# Designing a minibinder against TsaE

The target was the tRNA threonylcarbamoyladenosine biosynthesis protein TsaE from *Dethiobacter alkaliphilus*.

Target sequence: MEHVIYTHSEEETEQVAAELGKSLFPGAVVLLQGDLGAGKTVFARGVGQGLGVATHIQSPTFTLMNAHQGRIPFYHFDLYRLESEEELFELGMEEYLDGDGVSLLEWAEKFPEYFTLPVLQVTIEVLSATKRRLVLRAEAGPYEQVITALAAGGTKR

Starting binder: SVTEGAELLFRSPDGRVEIYAKRLRNGRIFVLLILDGDQYLAHVDNERQKREAVREYLEMAERALRQ

Predicted structure:
């Protein structure tokens, strides 16, 4: 299943992400892709807002993971600095991914064979200085309802 | 647990801020900040970066607690 949303500002991207966060469920795993500067941090902030996270989401220089409490736990990973799946294992990453929180992961495409469970894939494509194309992909299952909810609230092109 | 096997580096008097470090098998380091129950985890290559990550976390905690 695939759905495409166009946004015309950071505020709009953040609002789409907030609507996504409102529909996410315990155990959801979201893989967030996009080039550097595409707006992944803006999107992650929106998801946190939709989950009711009160803390401002930040990405210090060496960030690997931030955990916050919303209506369900929110785990935001940035895998940019990781060099191997062994480091993921030493972190105990399965404890977060197999748990009852929402996991949102940037740079997960570095480890394509690690994520074998159903995921929601979100790709942010830069169309212009202010315009983005958000591509949401999922296999059948609980993520279809999340995508359908976003499509029903759709943003004009 | 992210604190299992980790060394405590800092604890604030009121207990709201804790910083831990854990050395991995490959010699790289995890640095963990616990701030009012939220967790922030950094991955660094060496002792210099560890000190820098600790400094950033302390600054972040100071800003958050001031609000």
């Amino acid at each position: 299943m695939e759905h495409v949303i166009y946004t015309h500002s950071e505020e709009e991207t953040e609002q789409v992400a907030a609507e996504l966060g409102k529909s996410l469920f315990p155990g959801a795993v979201v893989l967030l892709q996009g080039d550097l500067g595409a707006g992944k941090t803006v999107f992650a902030r929106g998801v946190g807002q939709g989950l009711g996270v009160a803390t401002h989401i930040q990405s210090p220089t060496f960030t690997l993971m931030n955990a916050h409490q919303g209506r369900i736990p929110f785990y935001h990973f940035d895998l940019y600095r990781l060099e191997s799946e062994e480091e993921l294992f030493e972190l105990g990453m399965e404890e977060y991914l197999d748990g009852d929180g929402v996991s949102l992961l940037e740079w997960a495409e570095k480890f394509p064979e690690y994520f074998t469970l159903p995921v929601l894939q979100v790709t942010i494509e830069v169309l212009s200085a202010t315009k983005r194309r958000l591509v949401l992909r999922a296999e059948a299952g609980p993520y279809e309802q999340v995508i359908t909810a976003l499509a029903a609230g759709g943003t004009k092109r | 647990s992210v604190t299992e096997g980790a060394e405590l580096l800092f604890r604030s008097p009121d207990g709201r801020v804790e910083i831990y470090a854990k050395r991995l098998r490959n010699g790289r380091i995890f640095v963990l900040l616990i701030l009012d129950g939220d967790q922030y985890l950094a991955h660094v290559d060496n002792e210099r970066q560890k000190r820098e990550a600790v400094r950033e976390y302390l600054e972040m905690a100071e800003r958050a607690l001031r609000q």

Nothing was measured in the laboratory: every structure and every outcome described here was a computational prediction.

## The acidic patch and the Phe62 loop

The first trial, R25F+E52N, replaced the binder's loop residue Arg25, salt-bridged to target Glu90, and its helical Glu52, which lay against target Phe62. It came out behind the starting design in the prediction. Phe25 kept a backbone hydrogen bond to Glu90 but could not pair with its charge, and Asn52 made no lasting contact. Either loss may have mattered, and the start remained the template, the best design so far.

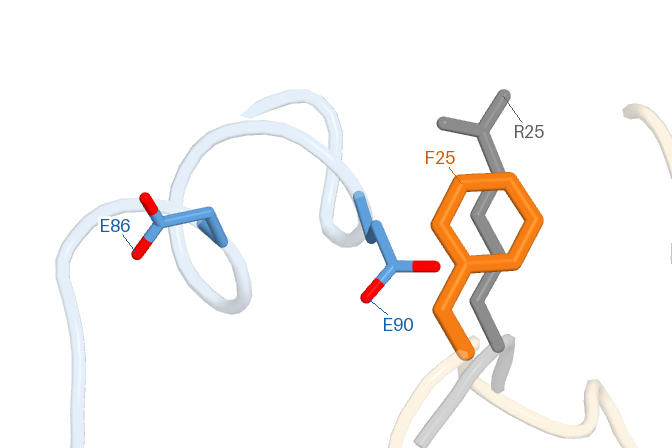
R25F near target Glu86 and Glu90, with the old side chain gray, the new one orange and target residues blue. Throughout, dashed lines are the polar contacts of just the one model drawn; the text follows the consensus of the predictions, so the two can differ.

E52D+E56R+Y57F altered the binder helix, where Glu52 touched target Phe62, Glu56 hydrogen-bonded to target Thr61, and Glu56 and Tyr57 met target Pro60. Predicted affinity decreased sharply. Asp52 lost contact, while Arg56 and Phe57 shifted onto Phe62. Binder His43 also lost its backbone bond to Phe62, suggesting that the rearranged helix disturbed the neighbouring strand.

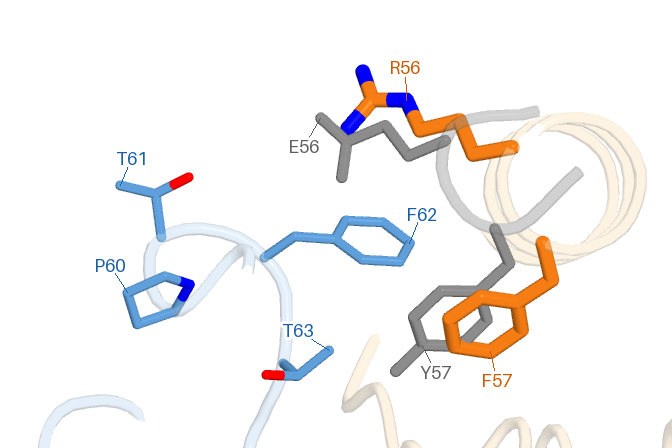
E56R+Y57F beside target Pro60, Thr61, Phe62 and Thr63.

In V2P+R28E+F30I, the binder gave up Val2, which touched target Tyr96; Arg28, salt-bridged to target Glu83 and Glu87; and Phe30, which rested on target Leu64 and Leu91. The prediction hardly moved, and the template stayed. Pro2 only grazed Tyr96, Ile30 kept Leu91, and Glu28 faced like charges. The contacts did not explain why this charge reversal was tolerated.

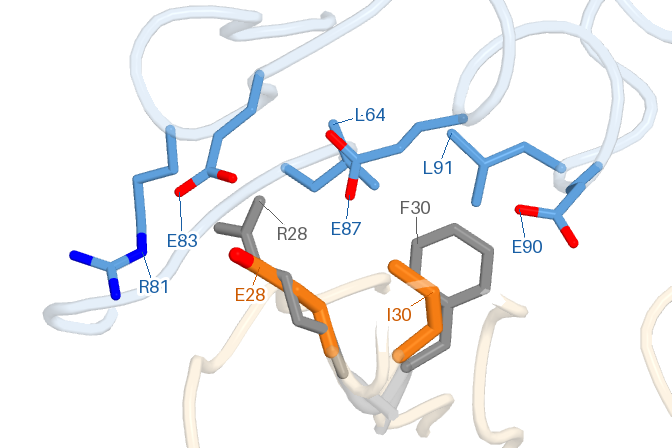
R28E+F30I among target Leu64, Arg81, Glu83, Glu87 and Leu91.

## The paired strands and their flanks

Q39R+V44L+E52P changed binder Gln39, backbone-paired with target Ala67, along with Val44 and Glu52, both against target Phe62. The design was far less likely to bind, by the model, which found no reliable placement for it. Proline lacks the amide hydrogen that a helix uses, making Pro52 a plausible but unproven cause.

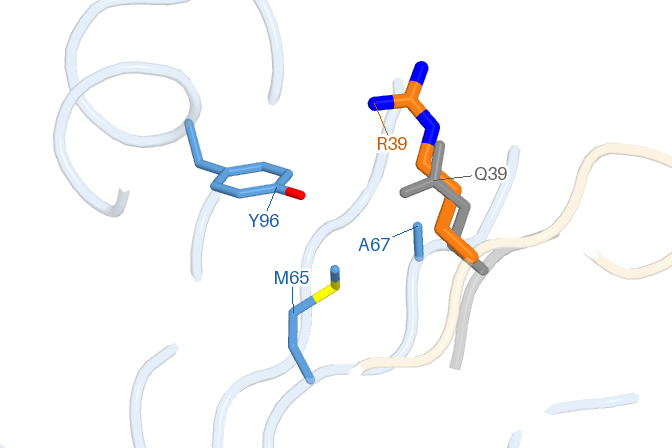
Q39R near target Met65, Ala67 and Tyr96.

F30Y+H43L edited two binder strands. Phe30 lay on target Leu64 and Leu91, while His43 touched target Leu64 and Leu82 and hydrogen-bonded to Glu87. The pair was a better predicted binder and became the template. Tyr30 retained Leu91. Leu43 gave up Glu87 but kept both leucines and its backbone bonds to target Phe62 and Arg81. A nonpolar side chain plausibly suited this leucine-lined site, though neither edit was tried alone.

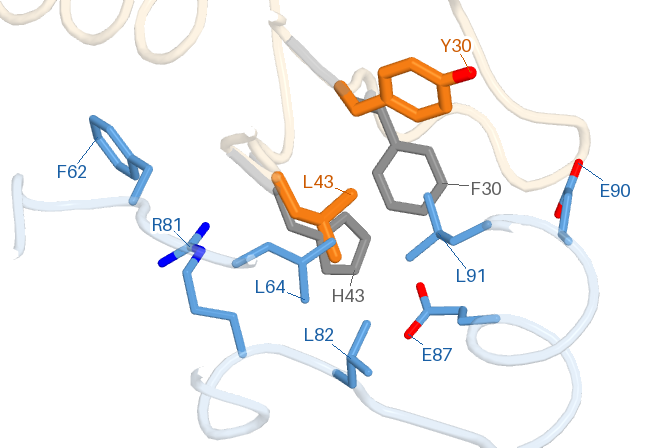
F30Y+H43L with target Phe62, Leu64, Leu82, Glu87 and Leu91.

R25Y+R28Y+L43D removed the binder arginines facing target Glu90, Glu83 and Glu87, together with the newly placed leucine. It fell far behind in the prediction, with no dependable complex. Stripping positive charge and adding a carboxylate probably made the binder a poor match for this acidic surface.

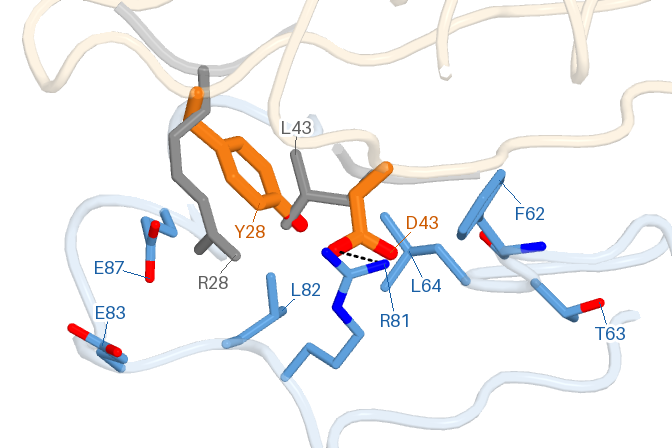
R28Y+L43D near target Leu64, Arg81, Leu82, Glu83 and Glu87.

Next came L41M+A53H. Binder Leu41 paired with and packed against target Leu64 and Met65, and Ala53 sat on the helix, where it had first touched target Phe62. Predicted affinity was essentially unchanged, so neither edit was kept. Met41 preserved the pairing and reached target Tyr96, and His53 reached target Pro60, but losses at binder positions 43, 52 and 56 may have offset these gains.

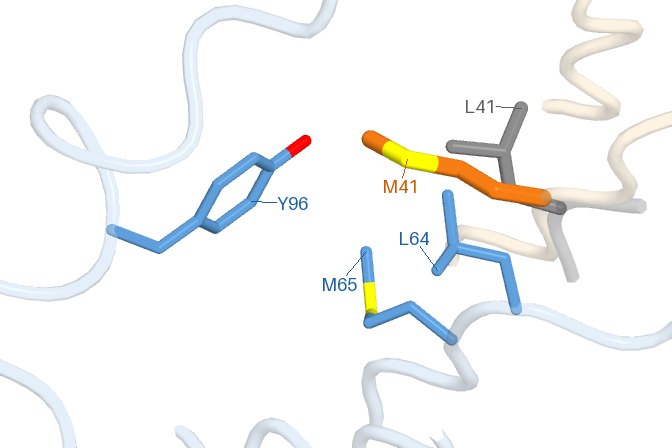
L41M beside target Leu64, Met65 and Tyr96.

## The surface around Pro60 and Phe62

E52K+E56F exchanged the binder glutamates that contacted target Phe62, Pro60 and Thr61. The design drew level with the template and did not replace it. Lys52 made no steady contact, and Phe56 touched Pro60 without bonding to Thr61, implying that those hydrogen bonds were dispensable.

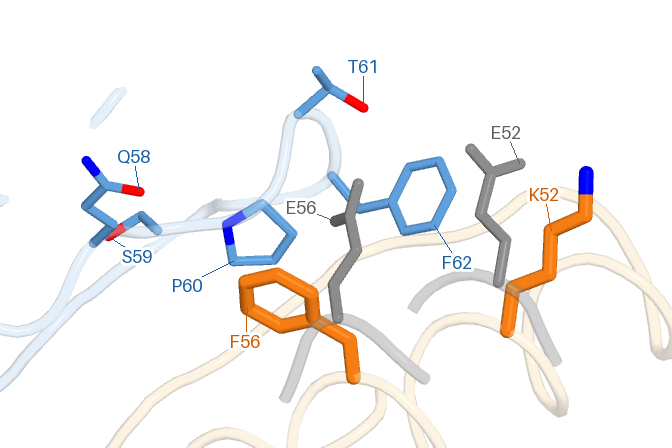
E52K+E56F along the target stretch from Gln58 to Phe62.

Y40W+Q49E concerned binder Tyr40, lying on target Asn66 and His68, and helical Gln49, lying on target Phe62. By the model, binding was about as likely as before, and the template stood. The larger Trp40 also reached target Thr55 and Pro60, and Glu49 formed a salt bridge with target Arg81. Added contacts alone were evidently no guarantee of improvement.

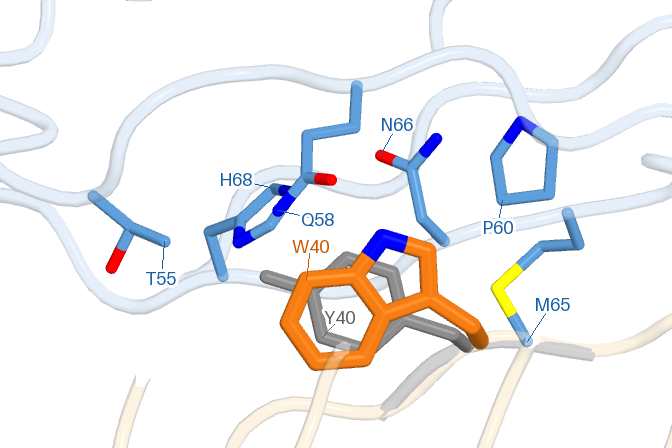
Y40W with target Thr55, Pro60, Asn66 and His68.

L43D+E56Q replaced binder Leu43, between target Leu64 and Leu82, and Glu56, bonded to target Thr61. The result was a poorer predicted binder. Gln56 reproduced the old contacts, whereas Asp43 lost Leu82 and brought a negative charge near target Glu87. Asp43 was therefore the likelier culprit, consistent with its earlier appearance.

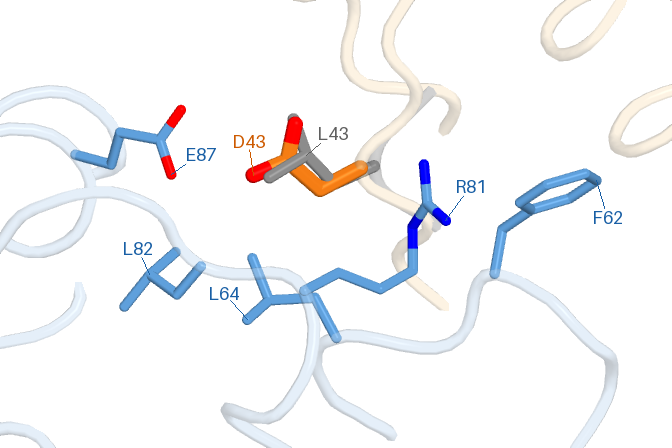
L43D among target Phe62, Leu64, Arg81, Leu82 and Glu87.

Q49I+R63L took away two polar residues of the binder helix: Gln49, on target Phe62, and Arg63, hydrogen-bonded to target Gln58. Predicted affinity decreased. Ile49 still touched Phe62, but Leu63 made no steady contact and binder Leu43 slipped off target Leu64. Losing polar groups beside target Arg81 and Gln58 may have been the cost.

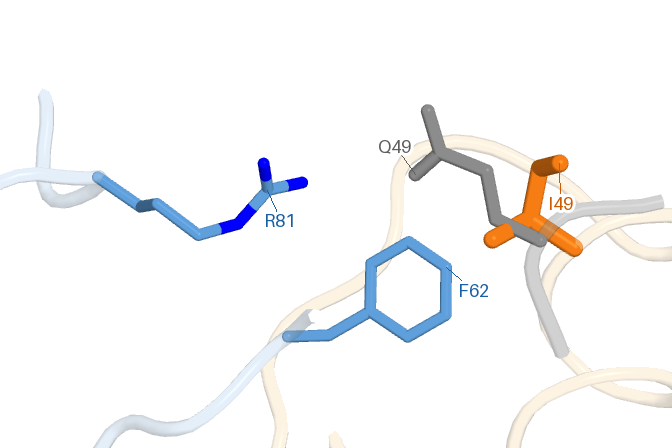
Q49I beside target Phe62 and Arg81.

L41I+E56A revisited binder Leu41, on target Leu64 and Met65, and Glu56, on target Pro60 and Thr61. It made no real difference to the prediction and was set aside. Ile41 maintained the strand pairing and added target Leu91, while Ala56 touched only Pro60. Position 41 seemed to accept various nonpolar side chains, and the Thr61 bonds again appeared optional.

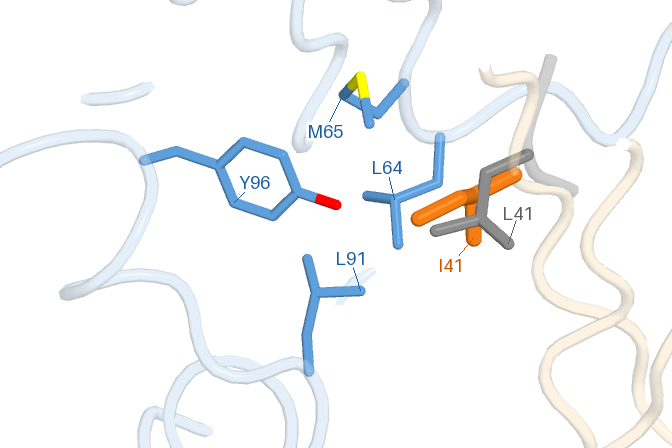
L41I with target Leu64, Met65, Leu91 and Tyr96.

## Arg81 and the ends of the paired strand

R28W+Q49M replaced binder Gln49, on target Phe62, and Arg28, which bonded to the backbone of target Arg81 and paired with Glu83 and Glu87. The design came out far behind in the prediction. Met49 kept Phe62, but Trp28 scarcely reached the target, and binder Asp45 lost its salt bridge to Arg81. Since glutamate had been tolerated at position 28, ring bulk was a likelier explanation than lost charge alone.

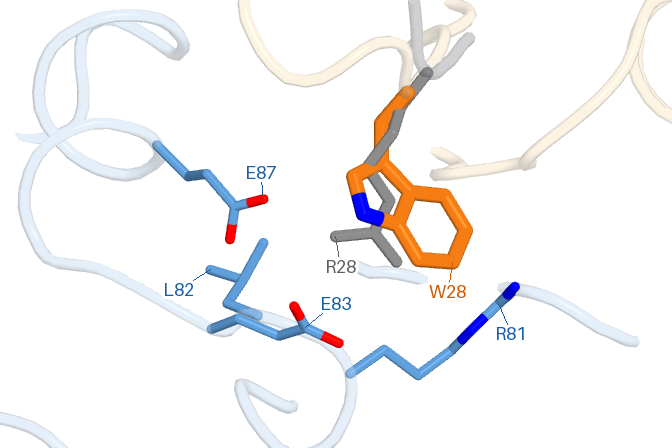
R28W near target Arg81, Leu82, Glu83 and Glu87.

V2A+Q39R+D45E changed binder Val2, by then only brushing target Tyr96; Gln39, against target Ala67; and Asp45, paired with target Arg81. Binding became less likely, by the model. Ala2 remained marginal, and Arg39 kept the backbone bond to Ala67 but lost the packing. Glu45 held its salt bridge, yet the longer side chain approached target Glu83, possibly adding repulsion.

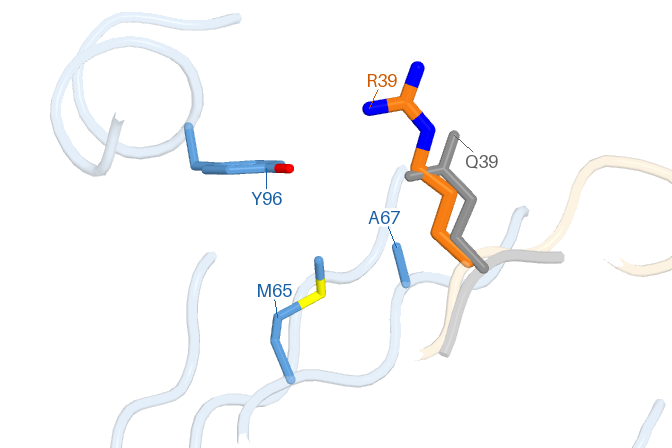
Q39R alongside target Met65, Ala67 and Tyr96.

D38K+E52K reversed the charges of binder Asp38, hydrogen-bonded to target His68, and Glu52, on target Phe62. Predicted affinity held steady, as did the template. Lys38 merely skimmed target Ala67 and Gln69, and Lys52 lay on Phe62. The His68 bond at this end of the strand apparently contributed little.

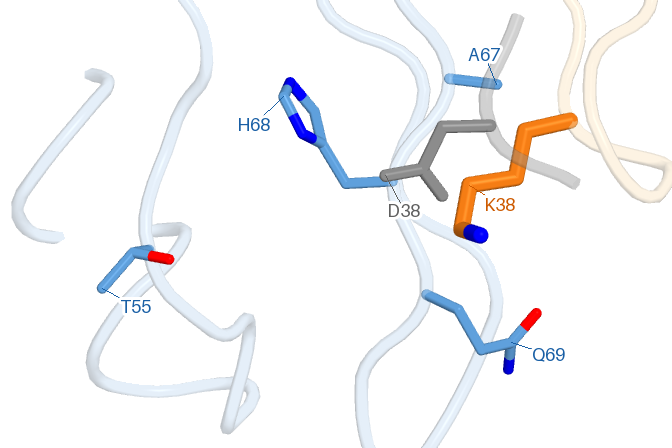
D38K near target Thr55, Ala67, His68 and Gln69.

Y30F+Q39V+D45F edited binder Tyr30, Gln39 and Asp45, which contacted target Leu91, Ala67 and Arg81 respectively. This was a much poorer predicted binder. Phe30 regained target Leu64, but Val39 left Ala67 for Met65, Phe45 traded the salt bridge for Phe62, and binder Arg25 lost target Glu90. Loosening both ends of the paired strand probably did the damage.

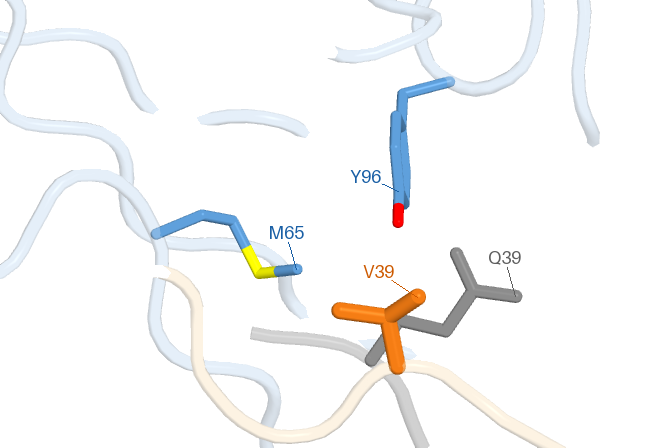
Q39V near target Met65 and Tyr96, with the old binder laid onto the new pose.

R28H+Y40M+D45Y removed binder Arg28 from target Glu83 and Glu87, Tyr40 from target Asn66 and His68, and Asp45 from target Arg81. Predicted affinity dropped steeply, and the binder docked differently. His28 had no stable partner, Met40 made only glancing contacts, and Tyr45 lay on target Thr63. Together, the old side chains had presumably fixed the orientation.

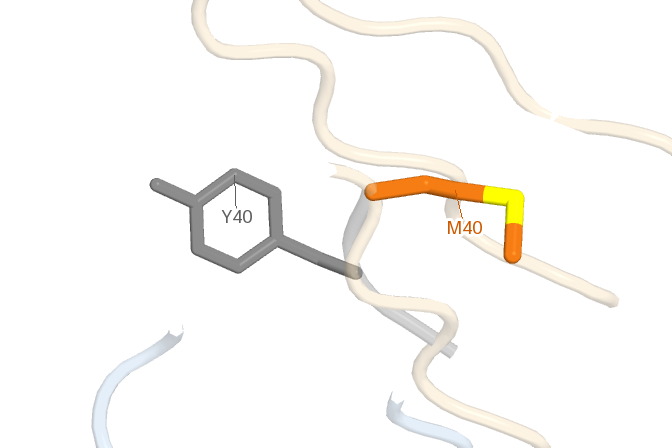
Y40M, with the old binder laid onto the new pose and no target residue close enough to be drawn.

## The rims at Glu90, Pro60 and Ala67

R25K+Y57R changed binder Arg25, on target Glu90, and helical Tyr57, on target Pro60. It came out ahead in the prediction and became the template. Lys25 preserved the contacts and positive charge, while Arg57 kept Pro60 and added a hydrogen bond to the backbone of target Thr61. Binder Tyr30 also gained target Leu64 and bonds to the backbones of Glu87 and Leu91, so a better overall fit may have contributed.

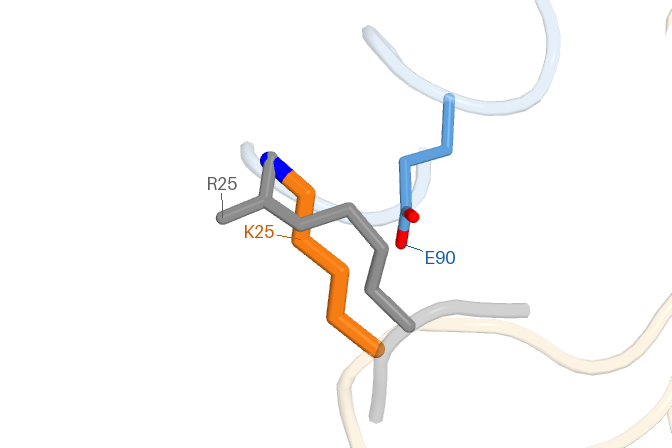
R25K beside target Glu90.

L24G+Q39E+Q49E replaced binder Leu24, Gln39 and Gln49, which rested on target Glu90, Ala67 and Phe62 respectively. Predicted affinity increased, and all three edits were carried forward. Gly24 nearly lost touch with Glu90, which now hydrogen-bonded to binder Tyr30; Glu39 retained Ala67; and Glu49 added a salt bridge to target Arg81. That bridge had brought no net gain alongside Y40W, so it could not be credited alone.

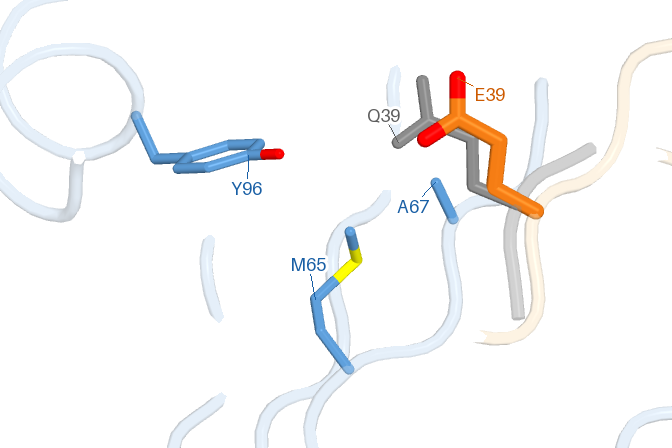
Q39E near target Met65, Ala67 and Tyr96.

## What the target wants from a binder

The best design carried L24G+R25K+F30Y+Q39E+H43L+Q49E+Y57R. It was a far better predicted binder than the start, with a confidently modelled interface.

Final binder: SVTEGAELLFRSPDGRVEIYAKRGKNGRIYVLLILDGDEYLALVDNEREKREAVRERLEMAERALRQ

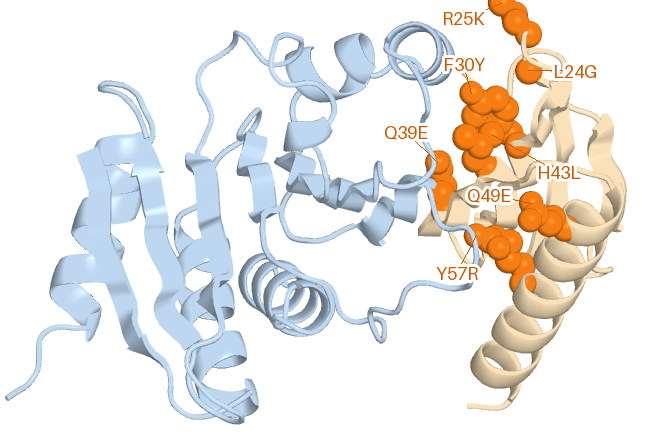
The final complex, with the target pale blue, the binder pale orange and side chains that differ from the start as orange spheres.

The predictions favored a binder strand whose positions 39, 41 and 43 paired backbone to backbone with the target between Phe62 and Ala67. Along it, they favored glutamate or glutamine at 39, an aromatic ring at 40, a nonpolar side chain at 41 and leucine at 43, with Ala42 and Val44 against target Phe62. On the adjacent strand, Tyr30 offered both a ring for target Leu64 and a hydroxyl for Glu90.

Around this core, the favored designs matched the target's charges: binder Asp45 and Glu49 faced target Arg81, while Lys25 and Arg28 faced the acidic patch, although the charge at 28 was not indispensable. Binder Arg57 suited the target's Pro60–Thr61 loop, and positions 38 and 56 accepted quite different side chains.

The predictions argued against aspartate at 43, aromatic rings at 25, 28 or 45, arginine or valine at 39, nonpolar residues at 49 and proline within the helix. Each appeared only in combination with other edits, so these were patterns rather than isolated effects.